The target was a TfoX N-terminal domain-containing protein from Actinomycetes. Its site was a largely helical surface with an adjoining loop, and the binder was a nanobody. All the structures and outcomes that follow came from a prediction model, not from measurement, and real binding may differ.

Target sequence: MGTVVRMGRPSDDAVELLHEIAAILRAAGPVELGTMFHNPGIRTGTKIVAFIGSDDRLIVKVPRERALELIEQGRAAPLSMGRRTMREWIEVPAGDDLHTHDPSKTLETWSALTRESFDYVRSLLN

Starting nanobody: EVQLVESGGGLVQPGGSLRLSCAASGFTISNAIMSWVRQAPGKGLEWIGRIYRAGSIKYNPSLKSLVTISRDNSKNTLYLQMNSLRAEDTATYYCATMLLSIINYKAKRYWGQGTTVTVSS

A model of the two together, with the target as the first chain:
Amino acid sequence: MGTVVRMGRPSDDAVELLHEIAAILRAAGPVELGTMFHNPGIRTGTKIVAFIGSDDRLIVKVPRERALELIEQGRAAPLSMGRRTMREWIEVPAGDDLHTHDPSKTLETWSALTRESFDYVRSLLN
Amino acid sequence: EVQLVESGGGLVQPGGSLRLSCAASGFTISNAIMSWVRQAPGKGLEWIGRIYRAGSIKYNPSLKSLVTISRDNSKNTLYLQMNSLRAEDTATYYCATMLLSIINYKAKRYWGQGTTVTVSS
């Protein structure tokens, strides 16, 4: 069996966690839900903060040194867009708890990293 | 302080229906993820479903045809409607919530004391 014809849609569970994260982040500043490359995501103003990619991976932007740190720790992988490997965009897997009765580990991890991305992305606006 | 109080349990005949309530205080249920979980005697916890902040619901697939989760935000109360009850549905039923800190993004979980449902002829 080869690749599934339909690109992996984010699961309902991942999307609901993304919605929870957006709600929590609104305490920190302007946040909007949206669609980024046909995937559900979060933006601040016109800038992408996070989105859910294939296999329910959270994609966020962090400074290069932070990205390398997270990758070295086994907590993230570099985002590949086609043949390019992005320097500051990383993929963060969902925890094993995403589809269980208590997805709090995934929600905690994703919320914290999305906040890091939010702060970083906003710092780049000036 | 956060409190969850389940009610509505009791003895019911096989095939019967029952609605459980979970009265919440110390937080607003529409601002939280709320869950129902049960524990049959001598068994582990079995989750039933959860309702997200925006109102979408996820059910345990094996129970989806038998249960309905709803909430009444004006009464700050979560409900579990159960139908076509069988002996294997005998359990203590708990509601639970998870509240995520907006400061450090750590979850804190609260559980009610539970209400017991016995399905017996």

Residues are numbered sequentially along each chain, not by an antibody scheme. At the start, the nanobody's CDR2 faced the target's acidic Asp13, Glu16 and Glu20, while CDR3 covered the target's Ile24 and Leu107 and reached its Asp102. Each round altered the running best.

The first round made the changes Asn31His/Ser56Thr, and predicted binding was improved. In CDR2, threonine kept serine's hydrogen bond to target Glu16 and, with its extra methyl group, also nestled against that residue. Position 31, in CDR1, had no steady target contact before or after. Threonine was therefore the likelier contributor, though it was not tested alone. Both changes were carried forward.

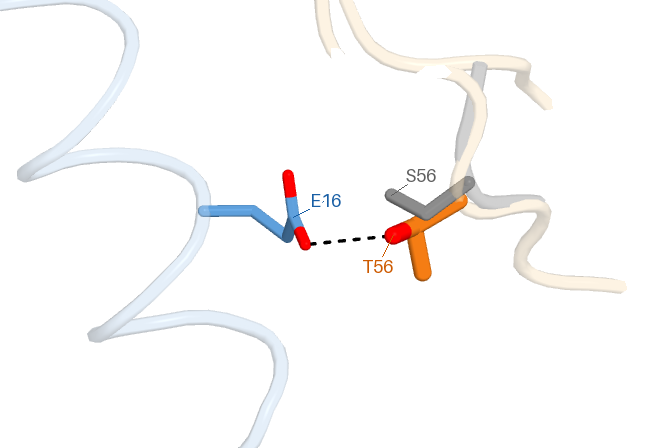
Ser56Thr beside target Glu16, with the old side chain in gray, the new one in orange and the target in blue. These views use one predicted model apiece and draw its polar contacts as dashes; the description keeps to bonds found in a majority of the models.

Next came Tyr52Arg/Leu100Ile, which was expected to hurt greatly. In CDR2, Tyr52 had hydrogen-bonded to target Asp13; arginine gave that up and formed a salt bridge with target Glu16. The binder's nearby Arg50 and Arg53 each lost a hydrogen bond as well. In CDR3, isoleucine touched the same target residues as leucine. The new charge pair may not have repaid the disturbance around it.

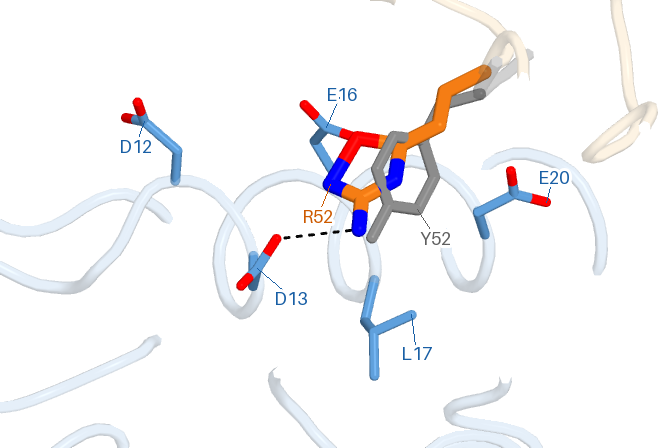
Tyr52Arg with target Asp12, Asp13, Glu16, Leu17 and Glu20.

With Ala54Asn/Lys106Asn, in round three, predicted binding was sharply reduced. These CDR2 and CDR3 positions only grazed the target before and after, so their own contacts explained little. The visible losses lay elsewhere: binder Arg50 lost its salt bridge to target Asp13, and binder Tyr52 its hydrogen bond to the same residue.

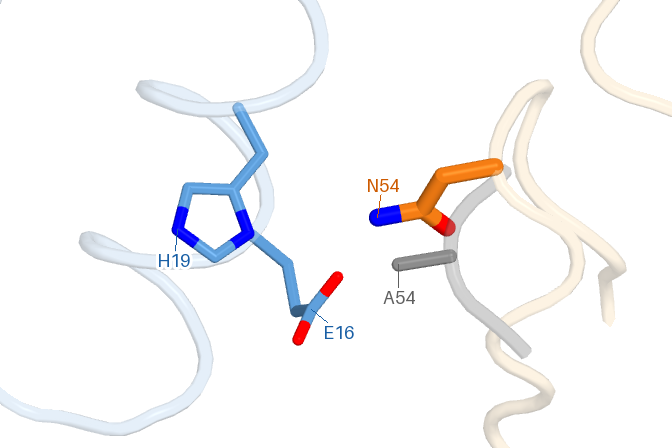
Ala54Asn near target Glu16 and His19.

Round four, Tyr105Arg in CDR3, was predicted to be deleterious. The tyrosine had lain against target Ile24, Ser111, Ala112 and Arg115, hydrogen-bonding to the last. Arginine touched only Ser111 and Arg115 of these, and brought two positive charges close together. Lost nonpolar contact and repulsion were both plausible costs.

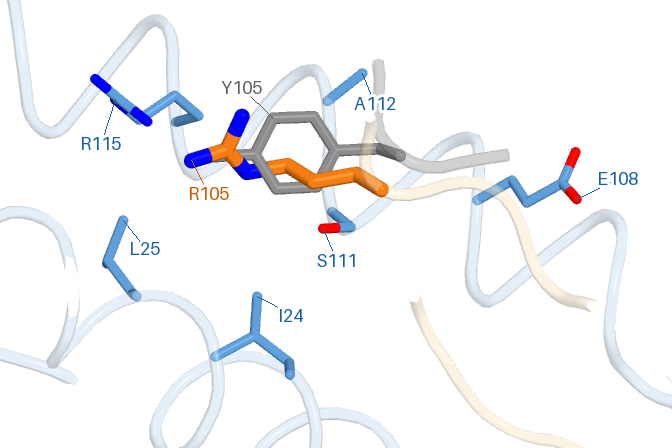
Tyr105Arg among target Ile24, Ser111, Ala112 and Arg115.

The fifth round introduced Met98Tyr/Ala107Tyr in CDR3, a pair expected to hurt considerably. Both rings added contacts, Tyr98 with target Asp102 and Tyr107 with target Ser104 and Leu107. Over in CDR2, however, Arg50 and Tyr52 lost their bonds to target Asp13, and Arg53 its salt bridge to target Glu20. Bulk on one side of the interface may have shifted the other.

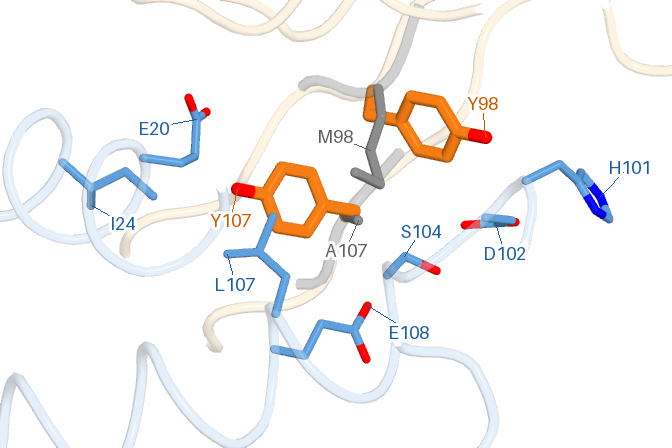
Met98Tyr/Ala107Tyr with target Asp102, Ser104, Leu107 and Glu108.

Arg109Lys, in round six, was predicted to be beneficial. Either side chain at this CDR3 position formed a salt bridge with Asp102 in the target's loop, so the contacts did not explain the gain. The slimmer lysine may simply have fitted more easily. It joined the running best.

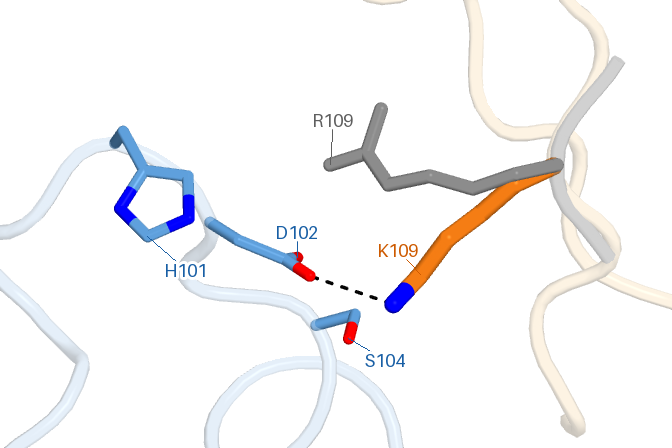
Arg109Lys beside target His101, Asp102 and Ser104.

Round seven tried Arg53His/Lys109Gly, and predicted binding was greatly reduced. Histidine still rested against the target near Glu20 and Ala23, but without arginine's salt bridge to Glu20, while glycine had no side chain to offer target Asp102. Binder Arg50 also lost its bridge to target Asp13. Giving up charge pairing in both loops probably mattered, though the two changes could not be separated here.

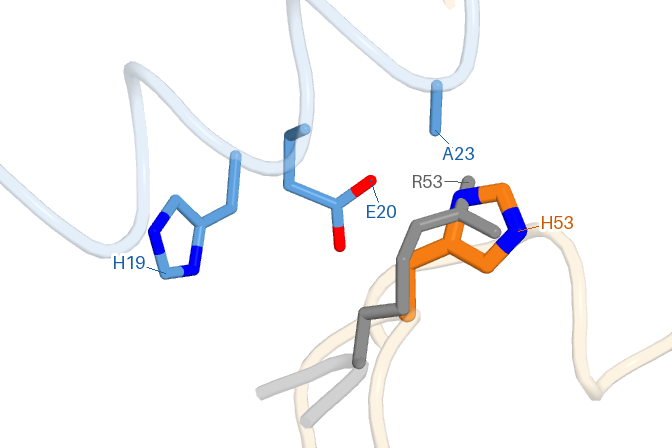
Arg53His with target His19, Glu20 and Ala23.

The eighth round, Arg53Tyr alone, was predicted to be strongly deleterious. Like histidine, tyrosine touched target Glu20 and Ala23 and made a hydrogen bond to Glu20 through its backbone, but it formed no salt bridge. As in the previous round, binder Ile102 also slipped off target Ile24. The result suggested that a ring could not substitute for positive charge at this position.

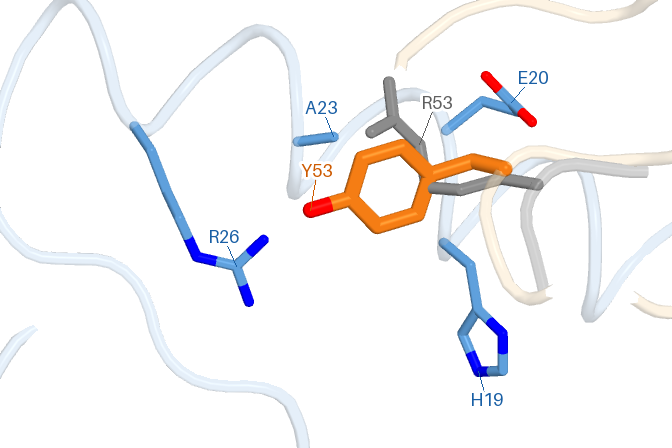
Arg53Tyr with target His19, Glu20, Ala23 and Arg26.

Leu100Val followed in round nine and was expected to hurt. Valine still met the target's hydrophobic Ile24 and Leu107, but the binder's Ile102 lost its contact with that isoleucine. Shorter and branched nearer the backbone, valine may have supported this stretch of CDR3 less well. The isoleucine of round two shared that branching.

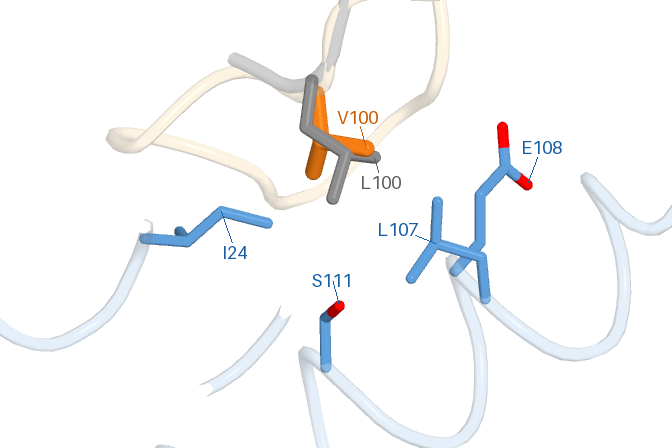
Leu100Val among target Ile24, Leu107, Glu108 and Ser111.

Round ten restored two starting residues with Thr56Ser/Lys109Arg, and predicted binding was reduced. Serine kept the hydrogen bond to target Glu16 but lost the snug contact, arginine still paired with target Asp102, and binder Tyr52 lost its bond to target Asp13. This agreed with rounds one and six, and the running best kept Thr56 and Lys109.

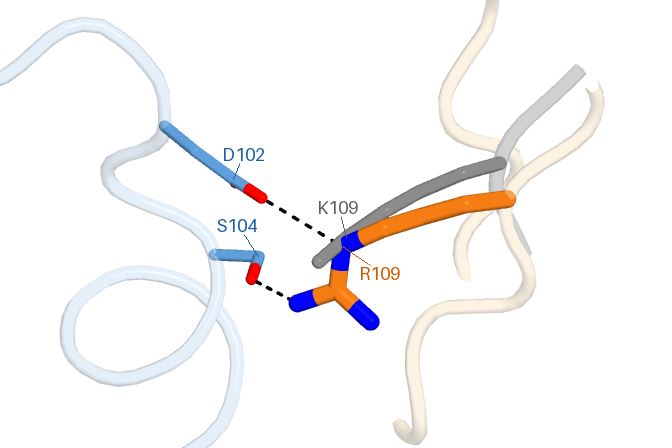
Lys109Arg beside target Asp102 and Ser104.

Under Tyr52Arg/Ala107His, in round eleven, predicted binding was much reduced. Histidine added a hydrogen bond to target Glu108, but Arg52 again lacked tyrosine's bond to target Asp13. Binder Arg50 lost contacts with target Thr100 and Pro103, and binder Arg53 its bridge to target Glu20. Both designs carrying Arg52 thus had unsettled neighbours, perhaps from crowded positive charges, although neither tested it alone.

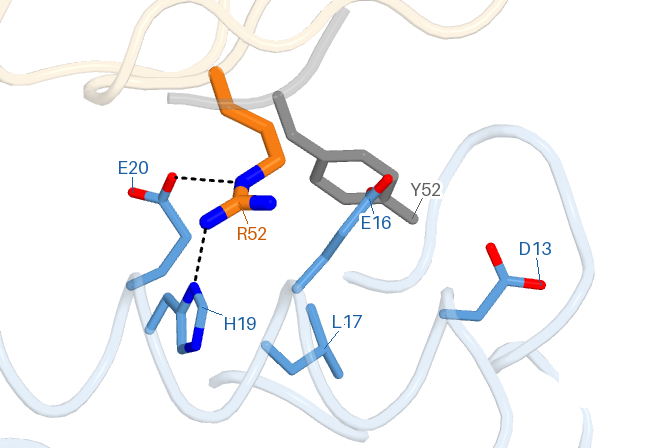
Tyr52Arg with target Asp13, Glu16, Leu17, His19 and Glu20.

The twelfth round brought Ala54Thr/Ala107Val, which was expected to help. Where Ala54 had only brushed target Glu16, threonine hydrogen-bonded to it and pressed against both it and target His19. Valine kept the backbone hydrogen bond to target Glu108 and extended to target Ser104 and Leu107. Tyrosine had reached those residues too, but this time the CDR2 salt bridges survived, suggesting that modest enlargement filled space without displacing anything. Neither change could be credited alone, and both entered the running best.

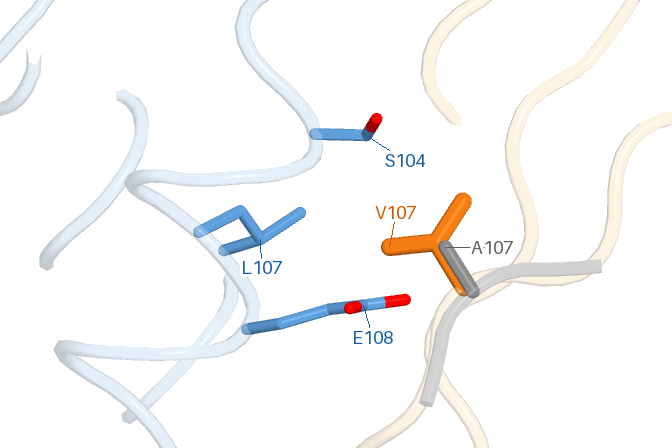
Ala107Val with target Ser104, Leu107 and Glu108.

Ile102Leu, in round thirteen, left predicted binding essentially unchanged. Both isomers leaned on target Ile24, so this CDR3 position seemed to accept either hydrophobic shape. The running best kept isoleucine.

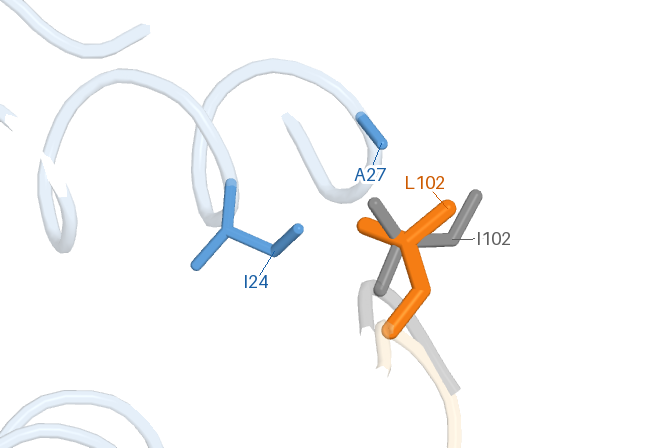
Ile102Leu near target Ile24 and Ala27.

Round fourteen, Ser101Met, was predicted to be neutral. Either residue merely skimmed target Ile24 from CDR3, so the longer side chain apparently found little to bury itself against. Binder Ile102 gained a contact with target Ala27 without evident benefit, and serine stayed.

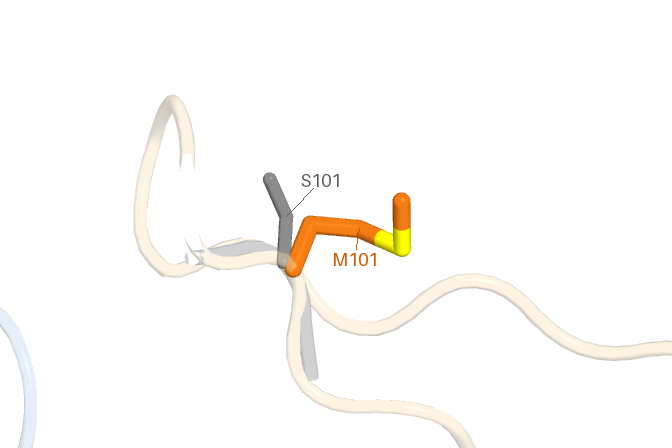
Ser101Met, with no target residue close enough to be drawn.

Arg50Lys/Met98Asn, in round fifteen, was predicted to be deleterious. In CDR2, Arg50 had paired with target Asp13 while hydrogen-bonding to the backbone of target Leu98, Thr100 and His101. Lysine kept much of this but lost the His101 bond and the contact with target Pro103. In CDR3, asparagine exchanged methionine's contact with that proline for hydrogen bonds to target Asp102 and Ser104. Meanwhile binder Lys109 lost its bond to target Ser104, and binder Lys58 switched from target Asp13 to Asp12. The new polar contacts may have only replaced existing ones, and neither change was kept.

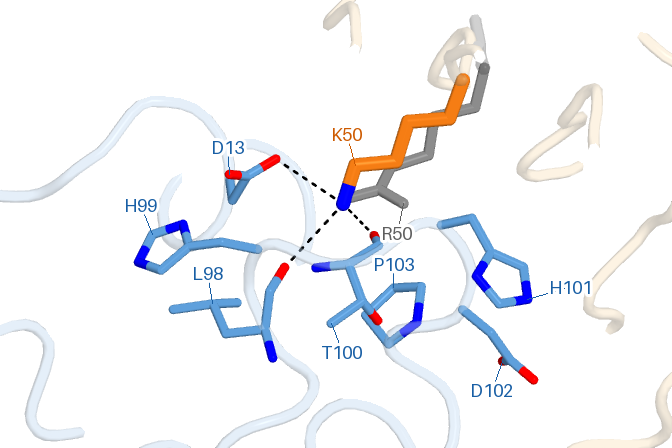
Arg50Lys with target Asp13 and the target loop from Leu98 to Pro103.

The best design overall was therefore the one from round twelve, carrying Asn31His/Ala54Thr/Ser56Thr/Ala107Val/Arg109Lys. Its predicted binding was greatly improved over the start, and its interface was modelled with confidence.

Final nanobody: EVQLVESGGGLVQPGGSLRLSCAASGFTISHAIMSWVRQAPGKGLEWIGRIYRTGTIKYNPSLKSLVTISRDNSKNTLYLQMNSLRAEDTATYYCATMLLSIINYKVKKYWGQGTTVTVSS

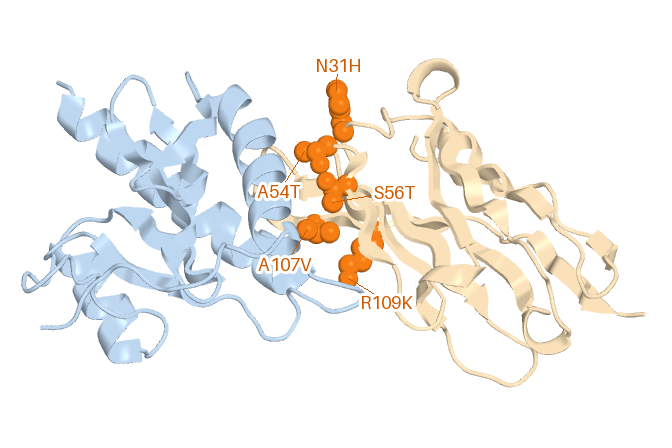
The whole final complex, with the target in pale blue, the binder in pale orange and the side chains that differ from the start as orange spheres.

So what did this target want from a binder? Along its acidic helix, the predictions favored a CDR2 with well-placed positive charges: Arg50 and Lys58 against target Asp13, and Arg53 against target Glu20. Between them they favored neutral hydrogen-bonding side chains, with Tyr52 reaching target Asp13 and threonines at 54 and 56 meeting target Glu16. The target's loop was held by the binder's Arg50, by framework Trp47 against target His101, and by lysine, in preference to arginine, at 109 opposite target Asp102.

Around target Ile24 and Leu107, the predictions favored a hydrophobic CDR3, with leucine at 100, isoleucine or leucine at 102, tyrosine at 105 and a compact valine at 107. They disfavored replacing binder Arg53 with a ring, shortening binder Leu100 and placing arginine beside target Arg115. On the less direct evidence of paired changes, they also disfavored arginine at 52 and bulky rings at 98 and 107. Throughout, added contacts were not expected to help when they came at the expense of the existing bonds to the target's Asp13 and Glu20.